# Fitting an antibody to methionine–tRNA ligase subunit beta

This site on Helicobacter methionine–tRNA ligase subunit beta posed a problem of mixed chemistry. Its strands and loops set greasy leucines and methionines beside lysines, serines and exposed backbone. Burying hydrocarbon generally helps binding, but stripping water from a polar group is costly unless a new partner replaces it.

Target sequence: MGFLPKSFKQEQKRLKIEDFSKLEIRVGTVIKAEKVPKSSKLLCLQVDFGLETRQILSGIAKYYKPEELIGKQVCALVNLEPKKMLGLESEGMILTAGGVNHLKLIAPIGHINNGAHIE

Starting antibody Fv: VH: EVQLVESGGGLVQPGRSLRLSCTASGFTIKKYSMSWVRQAPGKGLEWVAEIKLKEESQHTEYAESVKGRFTISRDDSKSIVYLQMNSLRTEDTALYYCTRGTPLIHLITGFPTYGMGVWGKGTTVTVSS VL: DIQMTQSPSSVSASVGDRVTITCRASQSVELDLNWYQQKPGKAPKLLIYAADLRPSGVPSRFSGSGSGTDFTLTISSLQPEDFASYFCQQSLNDPPTFGGGTKVEME

Predicted structure:
Amino acid sequence: MGFLPKSFKQEQKRLKIEDFSKLEIRVGTVIKAEKVPKSSKLLCLQVDFGLETRQILSGIAKYYKPEELIGKQVCALVNLEPKKMLGLESEGMILTAGGVNHLKLIAPIGHINNGAHIE
Amino acid sequence: EVQLVESGGGLVQPGRSLRLSCTASGFTIKKYSMSWVRQAPGKGLEWVAEIKLKEESQHTEYAESVKGRFTISRDDSKSIVYLQMNSLRTEDTALYYCTRGTPLIHLITGFPTYGMGVWGKGTTVTVSS
Amino acid sequence: DIQMTQSPSSVSASVGDRVTITCRASQSVELDLNWYQQKPGKAPKLLIYAADLRPSGVPSRFSGSGSGTDFTLTISSLQPEDFASYFCQQSLNDPPTFGGGTKVEME
């Protein structure tokens, strides 16, 4: 029934499954969380991925207090280049949804082993 | 197309008033903080005023140089932002831009911030004897 | 108010040059530092946000760095369309203050 106007054919970058396979996203448990000194927005997290623990900085301080995160599972992209911010190293990206207004952490619906691969 | 168009500038004598308008099209201003930024001839950018969205009680803030003389307001139903400028001085001479505050997030850390992502072309205010 | 100090105020450069502009805040602005480009006779355009991220459509030759009080904008290989004024802005605290600007002009 008809055709899409050319204006709906937006330039959208389409991925192959090989592009997704480049991402290494894993479940981890927050075992330590602290506010970053001199920051109102960053938390410094220690996240246990089973075979290793990583320090990850995340801009979630306005949405979560450190103490409520201890023991919680999160999803993280772990194969990014490390990044230094405010004198601290970050070795991953914590996945979130909802943006600035209604940010929520992404977690498995039920408990799963640390280091579980997300695919 | 997202667009901001300013109007109401002109030549006025010191002590007089002008009202600037900023008409938005292609989006609804009610979801955004809106600001005025000015630029004197040959000079840099100076933030003038901001009005927050209704969910933030439409809180207003002013640069110290204009506080008490300028009033920012918004009519979300018409998608218009106003700047009422009273007791104008020669140092208020500038090109006045309307801007939309855009919430932004650092893709890697989730660090929330704001930037002025949409600007009008400006309207010129000249205050001279 | 947080004062933003840019340097240099101007730079003369040729196409292909690497240009570095600095911005210093009077107190920490964490990562809340934006850069704007303003071509002559045009409105400013958001060039870099959150210290080091490019909005869609900004060429990769523009890069930002820094955190806290010291920030840098780098143009890795200057192009003819890059002759413009550049402004930093902190967006941590109201009022969101701008640096004094840096004019990049043809040598």
């Amino acid at each position: 029934m008809g055709f899409l106007p050319k204006s709906f054919k937006q330039e959208q970058k389409r991925l192959k499954i090989e592009d997704f396979s480049k991402l290494e996203i894993r479940v981890g448990t927050v075992i330590k969380a602290e506010k970053v000194p001199k920051s109102s927005k960053l938390l410094c997290l220690q996240v246990d991925f089973g075979l290793e623990t990583r320090q990850i900085l995340s801009g979630i301080a306005k949405y979560y207090k450190p103490e409520e995160l201890i023991g919680k599972q999160v999803c993280a992209l772990v194969n990014l280049e490390p990044k230094k911010m405010l004198g601290l190293e970050s070795e991953g990206m914590i996945l979130t949804a909802g943006g600035v207004n209604h940010l929520k952490l992404i977690a498995p619906i039920g408990h799963i082993n640390n280091g579980a691969h997300i695919e | 197309e997202v667009q901001l168009v300013e109007s109401g500038g002109g030549l006025v004598q010191p002590g007089r008033s002008l009202r600037l308008s900023c008409t938005a099209s292609g989006f609804t201003i009610k979801k955004y903080s809106m600001s005025w930024v000015r630029q004197a001839p040959g000079k840099g950018l100076e933030w003038v005023a901001e009005i927050k969205l209704k969910e933030e009680s439409q809180h207003t803030e002013y640069a110290e140089s204009v506080k008490g003389r300028f009033t920012i307001s918004r009519d979300d139903s018409k998608s218009i932002v106003y700047l009422q400028m009273n007791s104008l001085r020669t140092e208020d001479t500038a090109l006045y831009y309307c801007t939309r505050g855009t919430p932004l997030i650092h893709l890697i850390t989730g660090f929330p911030t704001y930037g002025m992502g949409v600007w009008g072309k400006g309207t010129t205010v000249t205050v001279s004897s | 108010d947080i004062q933003m100090t840019q340097s240099p105020s101007s730079v003369s450069a040729s196409v292909g040059d690497r240009v570095t502009i600095t911005c210093r805040a009077s107190q920490s602005v964490e990562l809340d530092l934006n850069w704007y480009q303003q071509k002559p006779g045009k409105a400013p355009k958001l060039l870099i946000y959150a210290a080091d991220l490019r909005p869609s459509g900004v060429p990769s030759r523009f890069s930002g760095s820094g955190s806290g009080t010291d920030f840098t904008l780098t143009i890795s290989s200057l192009q003819p369309e890059d002759f413009a004024s550049y402004f930093c802005q902190q967006s941590l605290n109201d009022p969101p203050t701008f640096g004094g600007g840096t004019k990049v002009e043809m040598e």

HC and LC denote the antibody's heavy and light chains, each numbered sequentially. All structures and outcomes were computed, so experiments might tell a different story.

## Round 1: HC Gly110→Asn

HC Gly110, in CDR-H3, only grazed target Gly59. With asparagine there, binding was predicted to be far stronger than in the starting design, and the variant became the current lead.

The amide hydrogen-bonded to target Ser58 and Thr96. Supplying these polar partners probably outweighed the loss of HC Ile105's packing against target Gly99 and Val100.

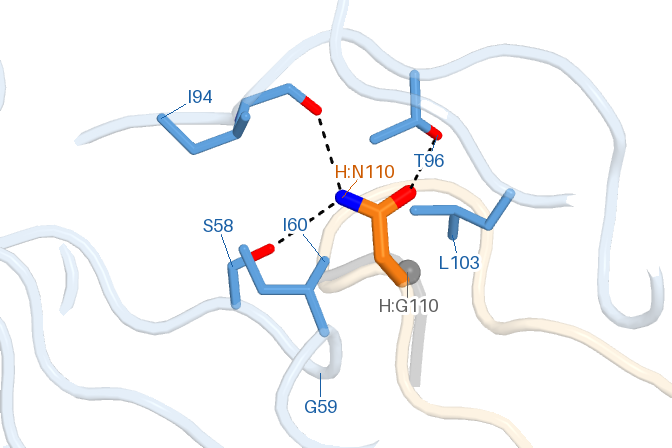
HC Gly110→Asn near target Ser58, Gly59 and Thr96, with the old residue gray, the new one orange and the target blue. In every panel, a dashed line is a polar contact in that particular model; the discussion ignores those that don't recur across predictions.

## Round 2: HC Pro112→Tyr

HC Pro112, in CDR-H3, rested against target Lys41, Gly59 and Val100, its backbone hydrogen-bonded to that lysine. Compared with the current lead, the tyrosine variant lost predicted affinity and was dropped.

Tyrosine kept the backbone bond, lay against target Gly99 and Val100, and hydrogen-bonded to the latter's backbone. However, it no longer packed with target Lys41 or Gly59, and HC Thr109 lost contact with target Lys83. Proline's compact, rigid ring may have seated the loop better.

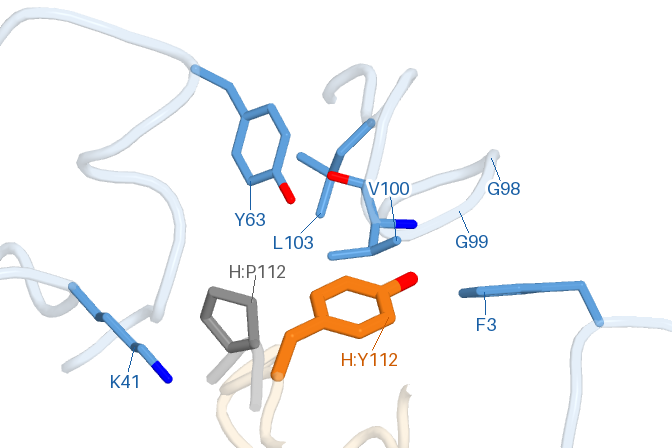
HC Pro112→Tyr with target Lys41, Gly99 and Val100.

## Round 3: HC Phe111→Tyr and LC Leu31→Glu

HC Phe111, in CDR-H3, leaned on target Lys41 and Leu42, while LC Leu31, in CDR-L1, touched target Met85. The swaps gave a far worse binder in the model and were discarded.

No reliable pose emerged, so contacts could not explain the result. A carboxylate beside methionine might have been costly, but this round could not separate the swaps.

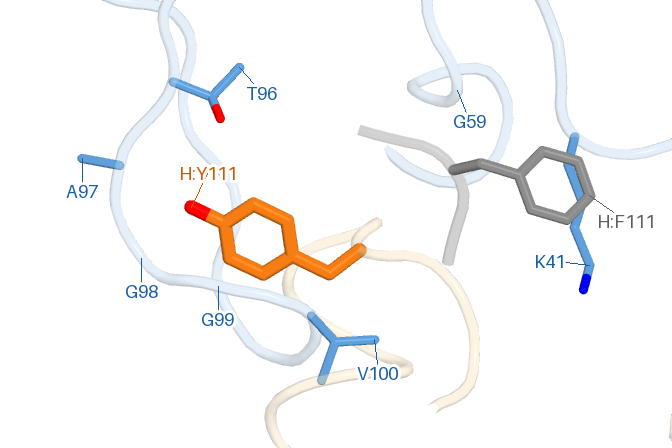
HC Phe111→Tyr, overlaid on the earlier design's pose, near target Lys41, Gly59 and Val100.

## Round 4: LC Glu30→Leu and LC Asp32→Tyr

In CDR-L1, LC Glu30 hydrogen-bonded to target Ser39 and Ser40, and LC Asp32 formed a salt bridge with target Lys41. Applied to the current lead, the swaps were predicted to disfavor binding strongly, and neither was kept.

The antibody could not be placed with confidence. Removing both carboxylates plausibly left this polar target loop without suitable partners.

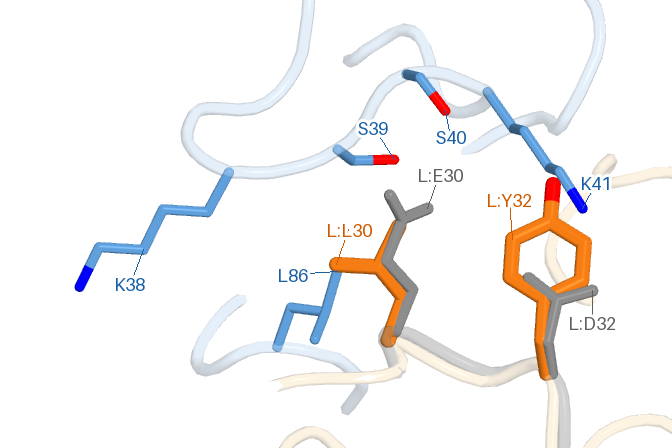
LC Glu30→Leu and LC Asp32→Tyr, overlaid on the earlier design's pose, beside target Ser39, Ser40 and Lys41.

## Round 5: HC Asn110→Leu

Leucine replaced the HC amide that bonded to target Ser58 and Thr96. Computed affinity declined from the current lead, so asparagine stayed.

Leucine nestled against target Ile60, Ile94 and Thr96, and HC Ile105 regained contact with target Val100. Because leucine and asparagine are similar in size, the comparison suggested that hydrogen bonding was worth more here than hydrophobic contact.

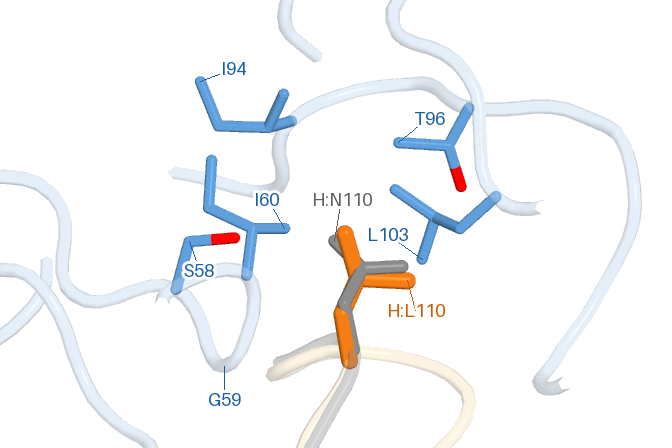
HC Asn110→Leu among target Ser58, Ile60, Ile94 and Thr96.

## Round 6: LC Leu31→Ala

This swap shortened the LC side chain lying against target Met85. It was predicted to be strongly destabilizing for binding, and the current lead stood.

Alanine touched target Leu86 instead, and the pose shifted. HC Thr109 left target Met85, while hydrogen bonds broke between HC Asn110 and target Thr96 and between LC Ser67 and the backbone of target Leu86. A larger hydrophobic side chain seemed to help position both chains.

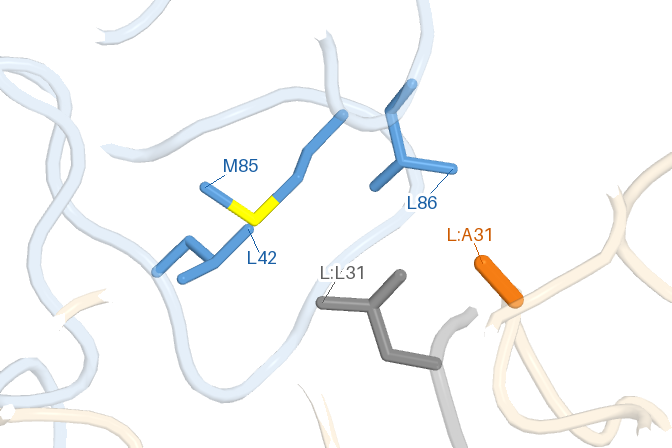
LC Leu31→Ala with target Leu42, Met85 and Leu86.

## Round 7: HC Asn110→Tyr

HC Asn110, the partner of target Ser58 and Thr96, was next exchanged for tyrosine. There was reason to expect much weaker binding than with the current lead, so the swap was rejected.

The antibody adopted a different pose, with the ring against target Lys83 and Met93. Although tyrosine can hydrogen-bond, it was probably too bulky for the space asparagine had occupied.

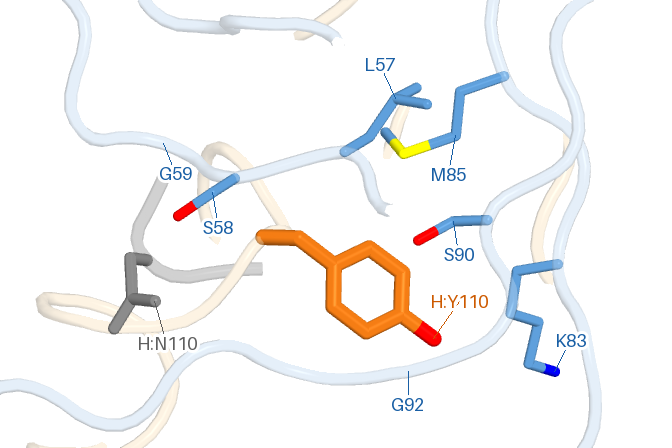
HC Asn110→Tyr near target Ser58, Lys83 and Met85.

## Round 8: HC Ile105→Leu

HC Ile105, in CDR-H3, only brushed target Gly99, Val100 and Leu103. The leucine variant showed essentially no change in predicted affinity, and the current lead kept isoleucine.

Leucine sat more snugly against those residues, and framework residue LC Ser67 gained contact with target Met85. The contacts did not explain why this brought no benefit.

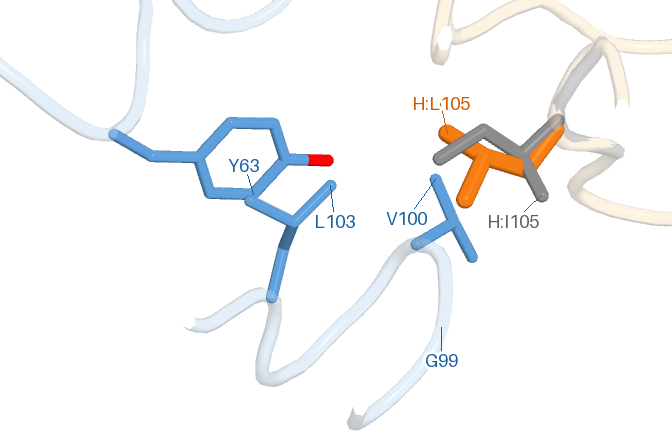
HC Ile105→Leu beside target Gly99, Val100 and Leu103.

## Round 9: HC Pro103→Val and HC Asn110→Asp

HC Pro103, in CDR-H3, touched target Val100, while HC Asn110 bonded to target Ser58 and Thr96. The pair made a far worse predicted binder than the current lead and was set aside.

Valine preserved proline's contact, and HC Ile105 also reached target Val100. Aspartate still bonded to target Thr96 and touched target Leu103, but lost target Ser58. Partly burying a charge may have been expensive, although losing proline's rigidity could also have contributed.

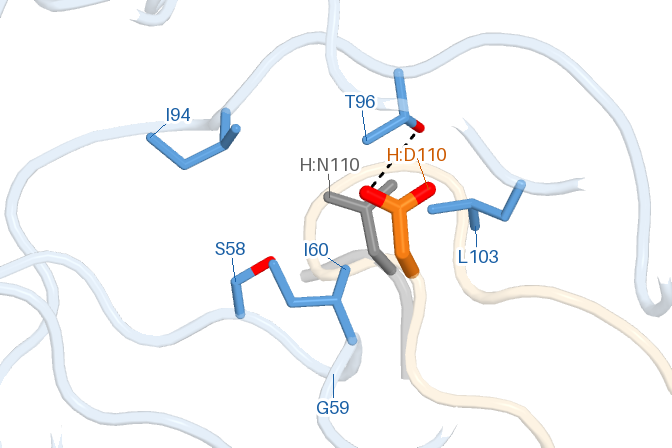
HC Asn110→Asp with target Ser58, Thr96 and Leu103.

## Round 10: LC Asp32→Arg and LC Leu92→Tyr

LC Asp32 paired with target Lys41, which LC Leu92 in CDR-L3 scarcely reached. In the model, these swaps heavily disfavored binding, leaving the current lead unchanged.

The resulting pose was uncertain. Repulsion between arginine and the target lysine was a reasonable suspect, but the tyrosine's effect was not isolated.

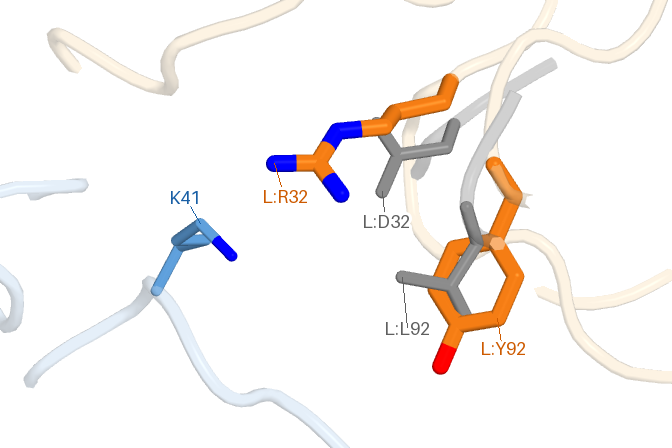
LC Asp32→Arg and LC Leu92→Tyr with target Lys41.

## Round 11: HC Ile108→Gln

HC Ile108, in CDR-H3, lay against target Met93. With glutamine, predicted affinity improved, and this variant became the current lead.

Glutamine settled against target Leu80 and Lys83 instead. Its flexible, polar-tipped side chain may have suited this partly charged patch better than branched hydrocarbon did.

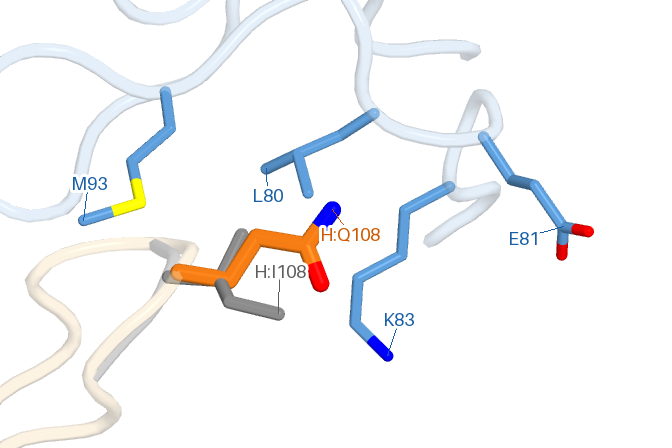
HC Ile108→Gln among target Leu80, Glu81, Lys83 and Met93.

## Round 12: HC Phe111→Tyr and LC Leu31→Ile

HC Phe111 contacted target Lys41 and Leu42, and LC Leu31 contacted target Met85. Together the swaps were computed to stabilize binding, and both entered the current lead.

Each new residue kept its predecessor's partners. Elsewhere, HC Gln108 gained a hydrogen bond to the backbone of target Glu81, and LC Ser67 met target Met85. LC Glu30 reached target Leu86 but lost its bond to the side chain of target Ser40.

Small adjustments across the interface may explain the gain, with neither swap earning sole credit. Tyrosine's acceptance here made LC Glu31 the likelier culprit in round 3.

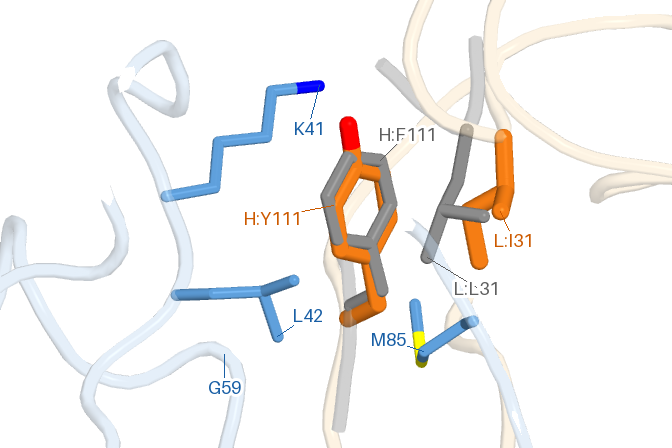
HC Phe111→Tyr and LC Leu31→Ile with target Lys41, Leu42 and Met85.

## Round 13: HC Leu107→Met and HC Gln108→Trp

In CDR-H3, HC Leu107 rested on target Met93, while HC Gln108 engaged target Leu80, Lys83 and the Glu81 backbone. The swaps were expected to weaken binding relative to the current lead and were not carried forward.

Methionine only skimmed target Met93, tryptophan retained just target Lys83, and LC Ser67 lost target Met85. Poorer packing and the missing hydrogen bond probably shared the blame.

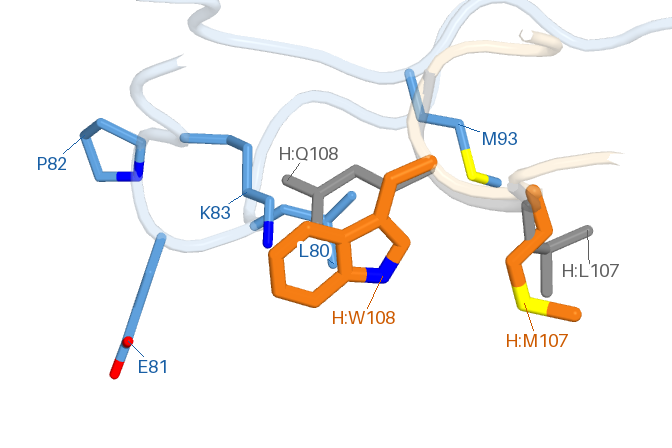
HC Leu107→Met and HC Gln108→Trp near target Leu80, Glu81, Lys83 and Met93.

## Round 14: HC Tyr111→Leu and LC Glu30→Arg

HC Tyr111 pressed against target Lys41 and Leu42. LC Glu30 bonded to target Ser39 and the Ser40 backbone and touched target Leu86. Against the current lead, the variant showed a large loss of predicted affinity and was dropped.

Without a trustworthy pose, the cause remained open. Losing the aromatic ring, adding positive charge near a lysine-bearing target loop, or both could have been responsible.

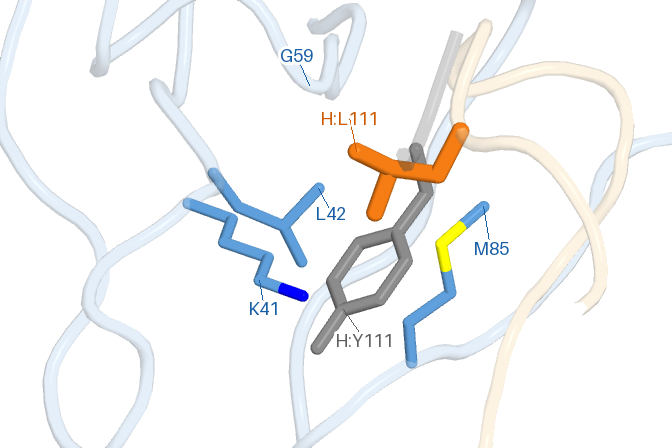
HC Tyr111→Leu beside target Lys41, Leu42, Gly59 and Met85.

## The final design

The best design came from round 12 and carried HC Ile108→Gln, HC Gly110→Asn, HC Phe111→Tyr and LC Leu31→Ile. It was predicted to bind far better than the starting antibody, with a confidently modelled interface.

Final sequence: VH: EVQLVESGGGLVQPGRSLRLSCTASGFTIKKYSMSWVRQAPGKGLEWVAEIKLKEESQHTEYAESVKGRFTISRDDSKSIVYLQMNSLRTEDTALYYCTRGTPLIHLQTNYPTYGMGVWGKGTTVTVSS VL: DIQMTQSPSSVSASVGDRVTITCRASQSVEIDLNWYQQKPGKAPKLLIYAADLRPSGVPSRFSGSGSGTDFTLTISSLQPEDFASYFCQQSLNDPPTFGGGTKVEME

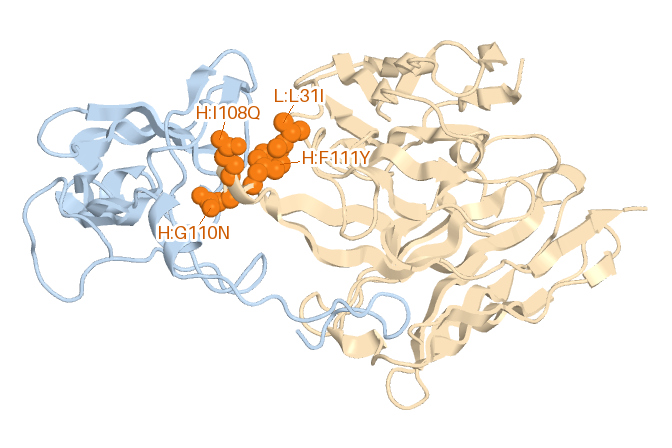
The whole final complex, with the target pale blue, the antibody pale orange and side chains that differ from the start as orange spheres.

## What this target wants from a binder

In CDR-H3, the predictions most clearly favored a small, neutral amide at HC 110. In the final complex, this asparagine hydrogen-bonded to target Ser58 and the Ile94 backbone while resting on target Thr96. They also favored glutamine at HC 108 and proline at HC 112, and every lead had an aromatic ring at HC 111. HC Thr109, never varied, paired its backbone with that of target Gly59.

On the LC, the predictions favored a branched hydrophobic residue at position 31, against target Met85. Carboxylates at LC 30 and 32 appeared to suit target Ser39, Ser40 and Lys41, though they were tested only in paired swaps. The untested LC Asp52 supplied a salt bridge to target Lys83.

The predictions argued against greasy or bulky residues at HC 110, tyrosine at HC 112 and truncation at LC 31. More tentatively, they discouraged negative charge at HC 110 or LC 31, tryptophan at HC 108, and neutralizing or reversing the CDR-L1 acids.